# Reshaping a nanobody against a DUF3253 protein

The surface this nanobody covers combines a helix near the start of the target chain with neighboring loops, presenting leucine, alanine and proline among polar and charged side chains. The target is a DUF3253 domain-containing protein from Alphaproteobacteria.

Target sequence: MTDPRAATLSLLAHRAPEATICPSEVARAISPDWRGAMPAVHFAIDGLVRDGLVRLSWKGQRLATRSGPYRIGHPDED

Starting nanobody: QVQLQESGGGLVQPGGSLRLSCAASGFTISGYVLGWFRQAPGKEREFVAASNSVIGSTNYADSVKGRFTISTDNAKNTVYLQMNSLNSGDTAVYYCAAGYYFIRNVRRPSNYKYWGQGTQVTVSS

Folding the sequences together gives this model.
Amino acid sequence: MTDPRAATLSLLAHRAPEATICPSEVARAISPDWRGAMPAVHFAIDGLVRDGLVRLSWKGQRLATRSGPYRIGHPDED
Amino acid sequence: QVQLQESGGGLVQPGGSLRLSCAASGFTISGYVLGWFRQAPGKEREFVAASNSVIGSTNYADSVKGRFTISTDNAKNTVYLQMNSLNSGDTAVYYCAAGYYFIRNVRRPSNYKYWGQGTQVTVSS
């Protein structure tokens, strides 16, 4: 199984600065059983948020913590 | 508290080698672009090398290509610069820097968020 932290960063590194991805996109990249991979993806994303490497949003609004549905994007550069 | 601390500088004869180290604390280097820059007295800070392990790329200034090698040790949270075949043009203070994995121009100092204090490398006969 591919590392969900590495997969998240790789997906974001290849997207435009304003783009976002959903966590299921990460799960599908690392496992044919993507639903089973979702808990590991969520855990990895929490670590990336803590490290300041990603930012979470939903419907265009920034999320401080993961709660419910979310999108994953680049952190603020400033 | 984020910190980058360079070490391994010193005095070396032309043709010699040095290995610079840059230990990071307060963040994990695996999600960052890691760069080396240098500044000689009276000159602007100059790009030397950068590594983006997220996309698997390395980049070197033409003046050091083939002589210098950037590498990382994630277990030690450390980035290195192996410098071979040194000449007097390599005399400078060397700075380690870290920036986000999505930096488009790794050669530009303003794209880097974190900087070390520098280590002096002097090449003299």

All structures and binding effects here are computed, and only experiments could confirm them. Mutations are always in the binder, whose binding loops are CDR1, CDR2 and CDR3. Numbering is sequential along each chain, with no antibody scheme.

## Mutant 1

Q: What happens on changing threonine 28 to glutamate, phenylalanine 102 to leucine and arginine 104 to leucine?

A: Predicted binding is weaker than for the starting design, which remains the running best. There, Phe102 in CDR3 rests against target His74, Pro75 and Glu77, while the other two residues only graze the surface. The mutant cannot be placed reliably, perhaps because leucine covers less of that patch than a ring.

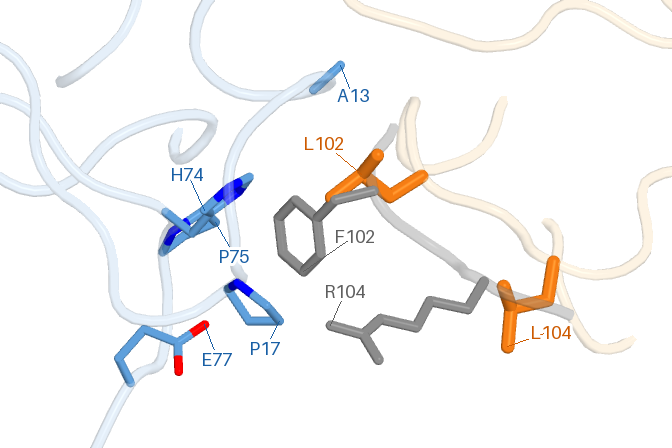
Phenylalanine 102 to leucine and arginine 104 to leucine, with old side chains gray, new ones orange, and target residues including Pro17, His74 and Pro75 blue. Each close-up shows one of several predicted models, with close polar atoms joined by dashes; the discussion ignores those that don't recur across predictions.

## Mutant 2

Q: How does glycine 31 to leucine fare with phenylalanine 102 to methionine?

A: Predicted affinity falls, and the binding position becomes uncertain. Binder Gly31 lightly touches target Leu9 and Leu53, where a side chain may not fit. Flexible methionine may also be a poor substitute for a flat ring against target His74 and Pro75.

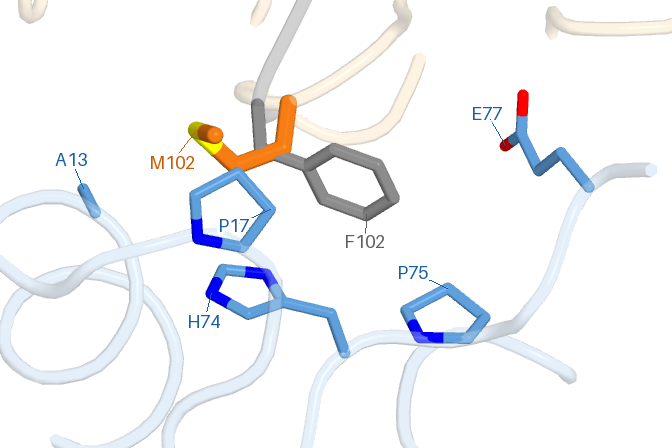
Phenylalanine 102 to methionine, near target His74, Pro75 and Glu77.

## Mutant 3

Q: What about tyrosine 32 to leucine with tyrosine 100 to serine?

A: The pair is computed to be unfavorable. Both tyrosines lie against target Leu53, and binder Tyr100 also reaches target Pro75. No dependable arrangement emerges, but the smaller replacements plausibly leave this nonpolar patch exposed.

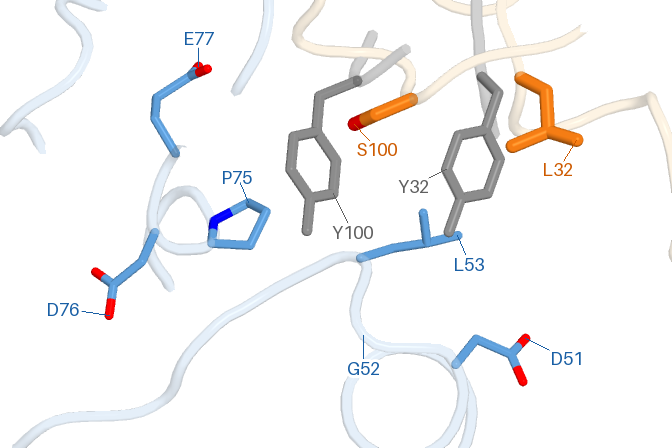
Tyrosine 100 to serine and tyrosine 32 to leucine, near target Leu53 and Pro75.

## Mutant 4

Q: What follows from valine 54 to phenylalanine and arginine 104 to histidine?

A: The modelled interface improves, and both mutations enter the running best. In CDR2, Phe54 keeps valine's contact with target Leu9, and its backbone gains a hydrogen bond to target Ser10. Binder His104 makes no lasting contact, where arginine brushed target Pro17. The ring may seat CDR2 better on the helix, although its effect is not isolated.

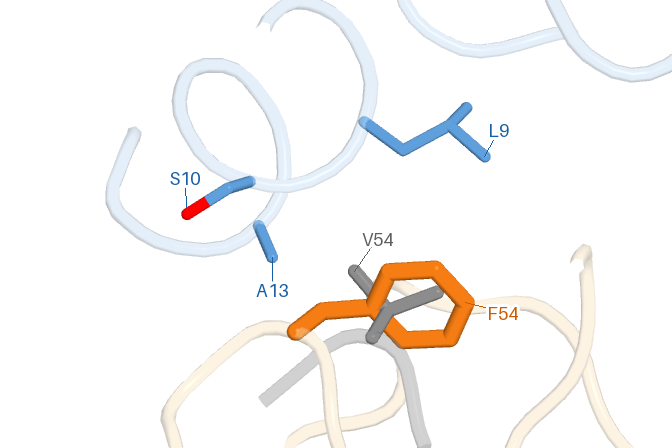
Valine 54 to phenylalanine, beside target Leu9, Ser10 and Ala13.

## Mutant 5

Q: What do threonine 28 to serine and phenylalanine 54 to tyrosine do?

A: Predicted affinity rises, so both are carried forward. Binder position 28 still has no steady contact, and Tyr54 meets target Leu9 and Ser10 as phenylalanine does. Elsewhere, binder Ser30 gains hydrogen bonds to target Arg5, while binder Tyr101 loses touch with target His74. Contacts at the mutated positions do not explain the gain.

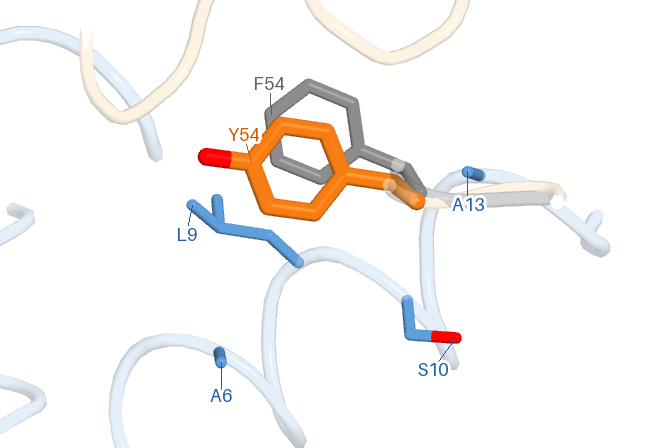
Phenylalanine 54 to tyrosine, beside target Ala6, Leu9 and Ser10.

## Mutant 6

Q: How do tyrosine 32 to leucine, tyrosine 100 to arginine and phenylalanine 102 to tyrosine combine?

A: They are predicted to be highly damaging. The original rings cover target Leu53 and the loop around Pro75, and the mutant finds no convincing fit. Added charge and polarity may suit this partly nonpolar surface poorly.

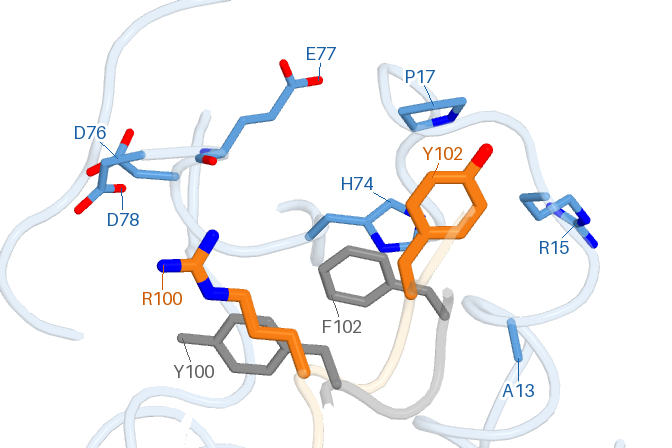
Phenylalanine 102 to tyrosine and tyrosine 100 to arginine, near target His74, Asp76 and Glu77.

## Mutant 7

Q: What comes of isoleucine 55 to glutamate with tyrosine 101 to arginine?

A: Predicted binding is far weaker, with no reliable placement. Binder Ile55 sits on target Ala13. Binder Tyr101 nestles among target Leu9, Leu12, Ala13 and Leu53, hydrogen bonding to the Leu53 backbone. Burying charges here is probably costly, since they must shed their water.

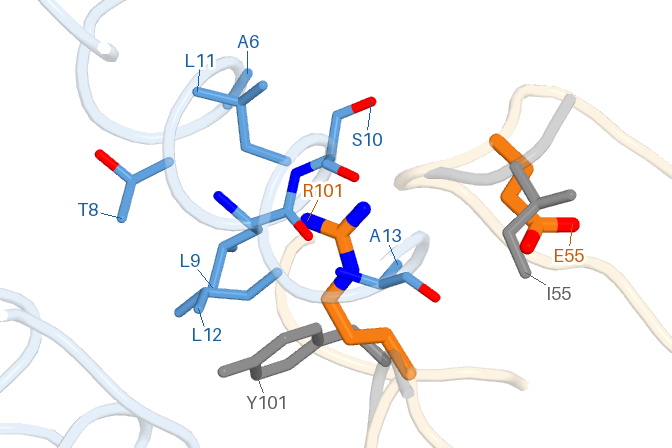
Tyrosine 101 to arginine and isoleucine 55 to glutamate, overlaid on the earlier pose near target Leu9, Leu12 and Ala13.

## Mutant 8

Q: What is the effect of serine 30 to aspartate and histidine 104 to arginine?

A: The pair is predicted to be advantageous and joins the running best. Binder Asp30 keeps serine's backbone hydrogen bond to target Arg5, and now also lies against that arginine and forms a salt bridge. Unlike histidine, the restored Arg104 hydrogen bonds to the backbone of target Ala13 and Arg15. Binder Tyr101 also regains target His74. Pairing opposite charges likely helps, but either mutation could contribute.

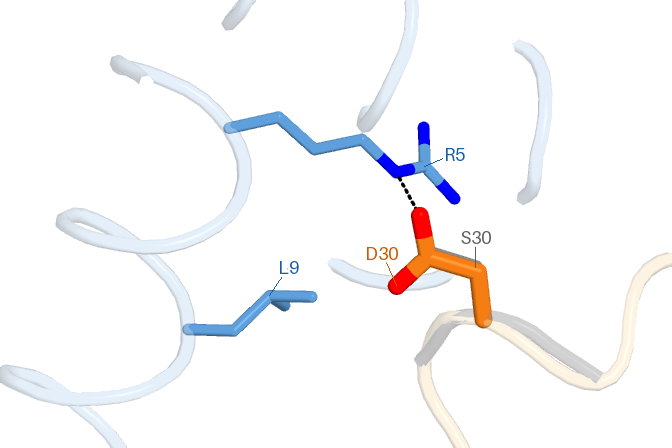
Serine 30 to aspartate, beside target Arg5 and Leu9.

## Mutant 9

Q: How does tyrosine 54 to arginine fare with tyrosine 101 to serine?

A: Predicted affinity falls sharply. Both rings touch target Leu9 in the running best, whereas the mutant's contacts are uncertain. Serine is probably too short to fill the space between the target's helix and Leu53.

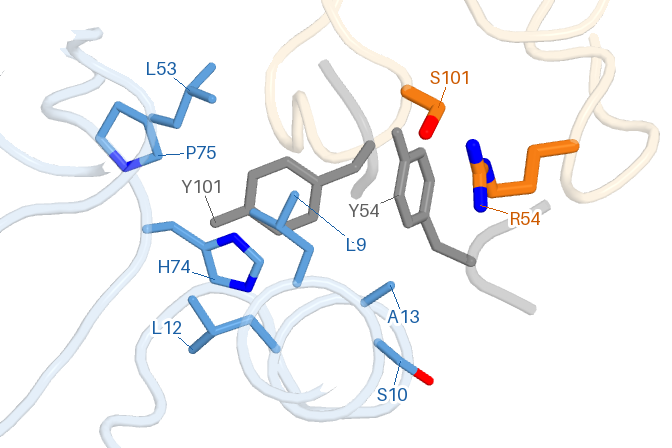
Tyrosine 101 to serine and tyrosine 54 to arginine, near target Leu9, Ser10 and Leu53.

## Mutant 10

Q: What about serine 57 to threonine, tyrosine 100 to leucine and asparagine 111 to serine?

A: Predicted binding is stronger, and all three are kept. Binder Leu100 only skims target Leu53 and Pro75, which tyrosine covers more closely. Binder positions 57 and 111 make no steady contact before or after. The contacts leave the gain unexplained, but suggest that position 100 can do without a ring.

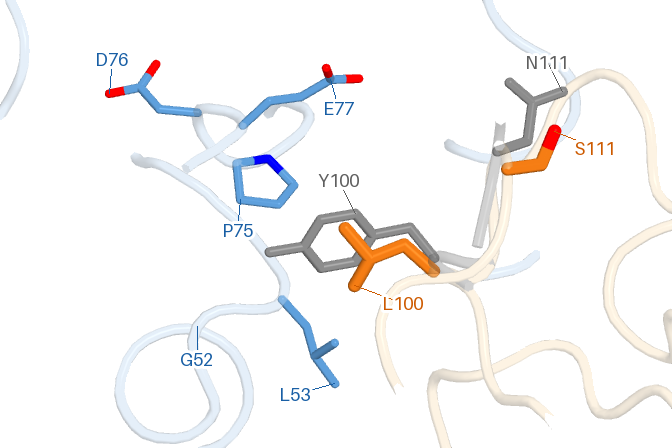
Tyrosine 100 to leucine and asparagine 111 to serine, with target Leu53 and Pro75.

## Mutant 11

Q: What results from aspartate 30 to serine, tyrosine 32 to leucine and phenylalanine 102 to tyrosine?

A: This set is computed to be strongly unfavorable and yields no trustworthy complex. Serine cannot keep the salt bridge to target Arg5, and the other mutations may disturb packing on target Leu53, His74 and Pro75.

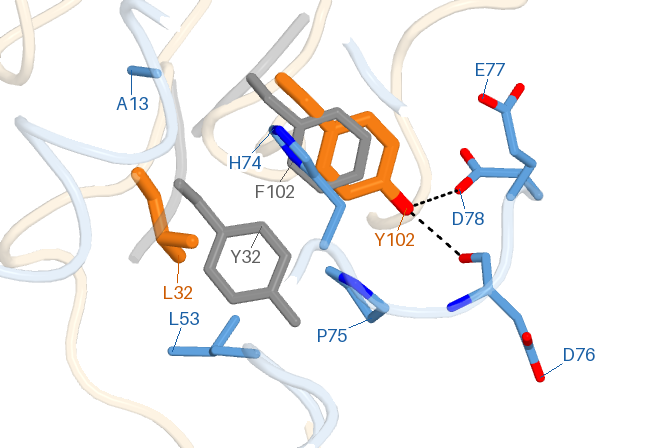
Phenylalanine 102 to tyrosine and tyrosine 32 to leucine, near target Leu53, His74 and Pro75.

## Mutant 12

Q: What happens with glycine 31 to valine and isoleucine 55 to phenylalanine?

A: Predicted affinity falls steeply. Binder Gly31 lies close to target Leu9 and Leu53, and binder Ile55 rests on target Ala13 and His14. Extra bulk may crowd either site, though the mutant's position is too uncertain to tell.

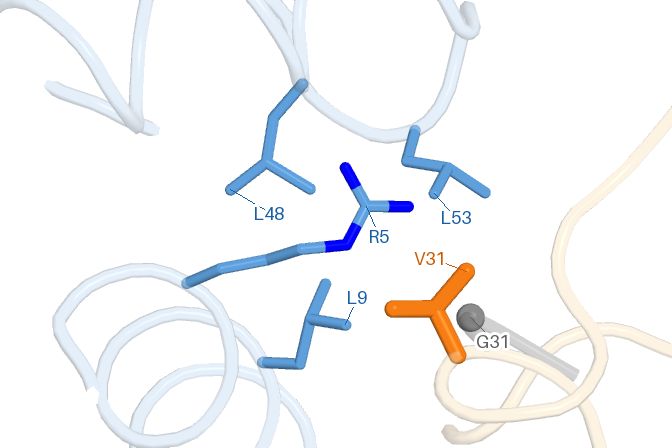
Glycine 31 to valine, overlaid on the earlier pose near target Arg5, Leu9 and Leu53.

## Mutant 13

Q: How do tyrosine 54 to valine and phenylalanine 102 to tyrosine fare together?

A: The modelled interface deteriorates greatly. Binder Val54 still touches target Leu9 but loses the backbone hydrogen bond to Ser10. Binder Tyr102 retains target His74 and Pro75 and adds a hydrogen bond to the Pro75 backbone. Meanwhile, binder Asp30 loses its backbone bond to target Arg5, and binder Ile55 leaves target Ala13. The new bond apparently cannot offset a looser fit along the helix.

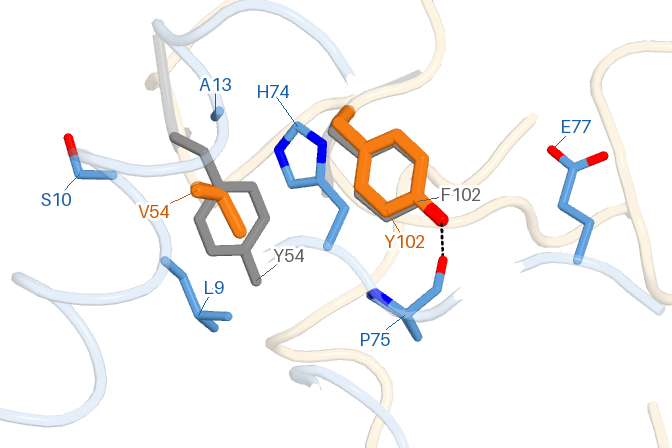
Phenylalanine 102 to tyrosine and tyrosine 54 to valine, near target Leu9, His74 and Pro75.

## Mutant 14

Q: What follows from tyrosine 54 to glutamine, phenylalanine 102 to tyrosine and arginine 104 to histidine?

A: Predicted binding is much weaker, and no clear binding position remains. In the running best, Arg104 now only brushes target Pro17. Changing the rings that cover target Leu9, His74 and Pro75 therefore seems the likelier cause.

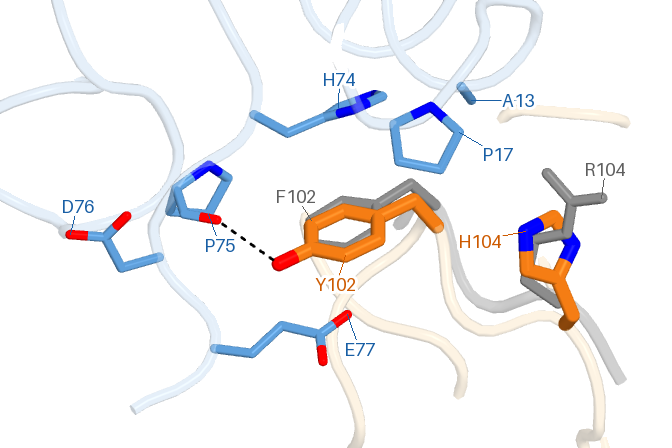
Phenylalanine 102 to tyrosine and arginine 104 to histidine, near target Pro17, His74 and Pro75.

## Mutant 15

Q: What do isoleucine 55 to threonine and tyrosine 101 to serine do?

A: They are predicted to be severely damaging. The original residues together cover the target's helix from Leu9 to His14. Smaller, polar replacements probably bury less of it, although their contacts cannot be established.

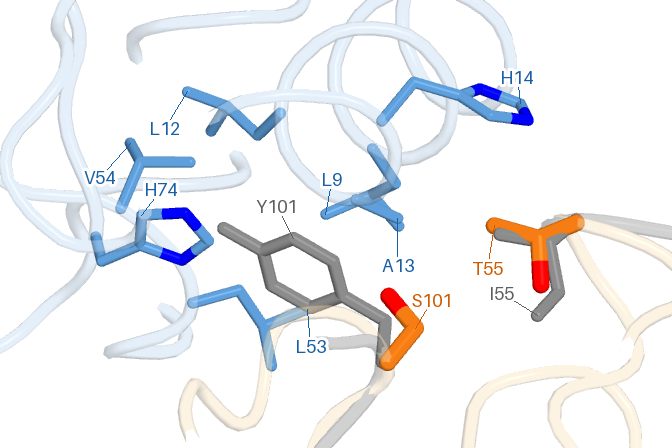
Tyrosine 101 to serine and isoleucine 55 to threonine, near target Leu12, Ala13 and His14.

## Mutant 16

Q: What about isoleucine 55 to glutamine, tyrosine 101 to phenylalanine and arginine 104 to methionine?

A: Predicted affinity falls markedly, without a credible bound arrangement. Phenylalanine keeps the ring but lacks the hydroxyl that presumably bonds to the target's Leu53 backbone. That loss may matter, but so may placing polar glutamine against target Ala13.

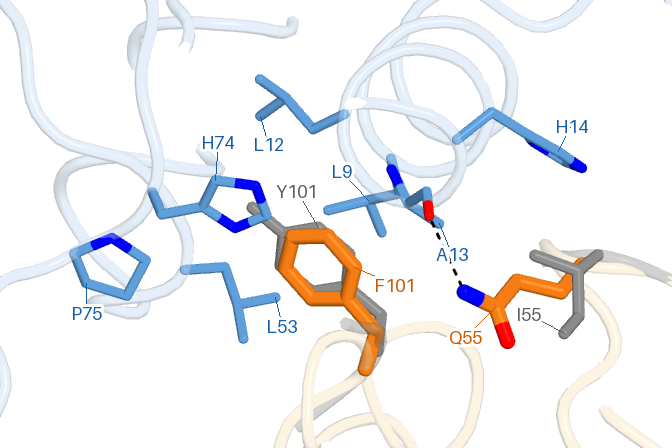
Tyrosine 101 to phenylalanine and isoleucine 55 to glutamine, near target Ala13, His14 and Leu53.

## Mutant 17

Q: How does aspartate 30 to glutamate combine with tyrosine 101 to alanine?

A: The combination is computed to be very unfavorable, and its placement is doubtful. Glutamate preserves the charge that pairs with target Arg5, so suspicion falls mainly on alanine, which removes the ring lying among the target's leucines.

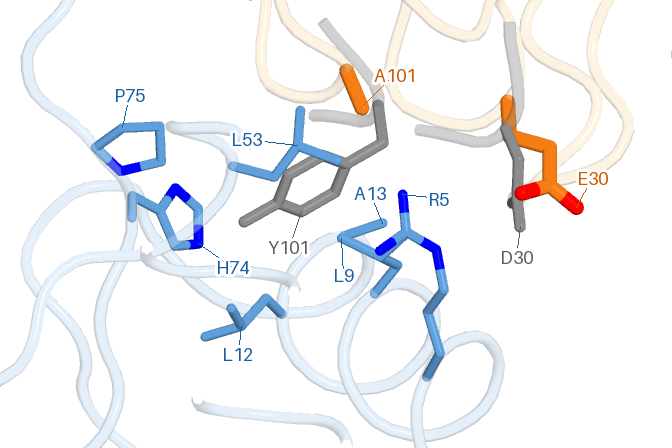
Tyrosine 101 to alanine and aspartate 30 to glutamate, near target Arg5, Leu9 and Leu53.

## Mutant 18

Q: What comes of isoleucine 29 to leucine with tyrosine 32 to leucine?

A: Predicted binding is far weaker, with no dependable fit. Leucine may fail to reproduce the contact of binder Tyr32 with target Leu53. Binder Ile29 has no steady target contact, but could help shape CDR1.

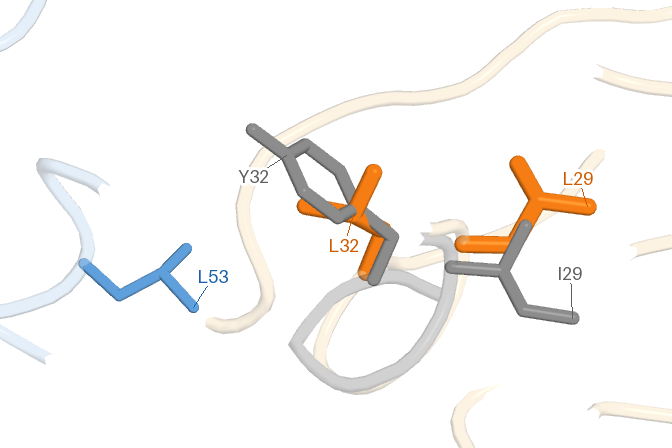
Tyrosine 32 to leucine and isoleucine 29 to leucine, with target Leu53.

## Mutant 19

Q: What is the effect of glycine 31 to glutamate and isoleucine 55 to tyrosine?

A: The modelled interface deteriorates severely, leaving the new contacts uncertain. Glutamate would bring bulk and charge to where glycine grazes target Leu9 and Leu53. Tyrosine may be too large for isoleucine's place on target Ala13 and His14.

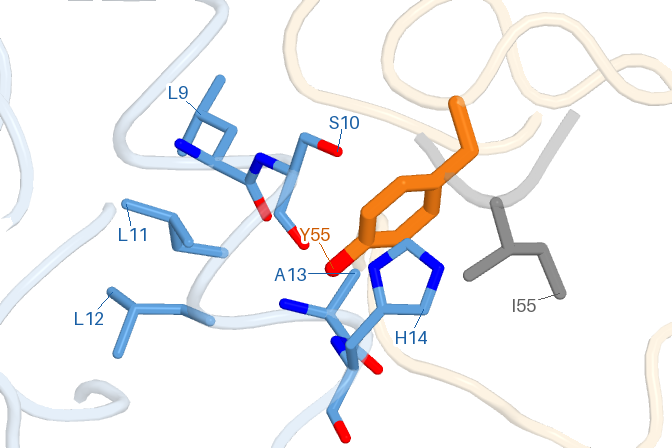
Isoleucine 55 to tyrosine, overlaid on the earlier pose near target Ser10, Ala13 and His14.

## The resulting design

Mutant 10 is the overall best, with a confidently modelled interface and far stronger predicted binding than the start. It carries threonine 28 to serine, serine 30 to aspartate, valine 54 to tyrosine, serine 57 to threonine, tyrosine 100 to leucine and asparagine 111 to serine.

Final sequence: QVQLQESGGGLVQPGGSLRLSCAASGFSIDGYVLGWFRQAPGKEREFVAASNSYIGTTNYADSVKGRFTISTDNAKNTVYLQMNSLNSGDTAVYYCAAGLYFIRNVRRPSSYKYWGQGTQVTVSS

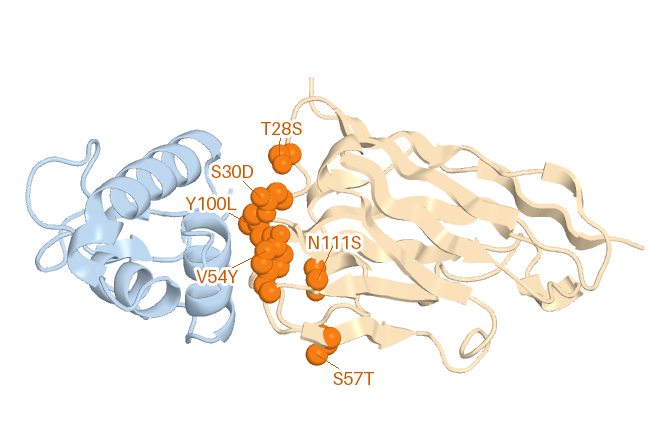
The whole final complex, with the target pale blue, the binder pale orange and side chains that differ from the start as orange spheres.

## What this target wants from a binder

The predictions favor aromatic and nonpolar side chains over the target's leucine-rich surface, secured by well-placed polar bonds. At the center, binder Tyr101 lies among target Leu9, Leu12, Ala13, Leu53 and His74 and bonds to the Leu53 backbone. On the loops, binder Tyr32 covers target Leu53, and binder Phe102 covers target His74 and Pro75.

Along the helix, they favor aspartate at binder position 30 opposite target Arg5, an aromatic ring at 54 against target Leu9, and isoleucine at 55 against target Ala13 and His14. Glycine appears to suit binder position 31, and leucine is acceptable at 100.

The predictions argue against replacing binder Tyr101 or Phe102, putting leucine at 32, enlarging 31, removing the ring at 54, or making 55 polar or aromatic. Because every mutant combines mutations, each of these preferences is an inference from the overall pattern.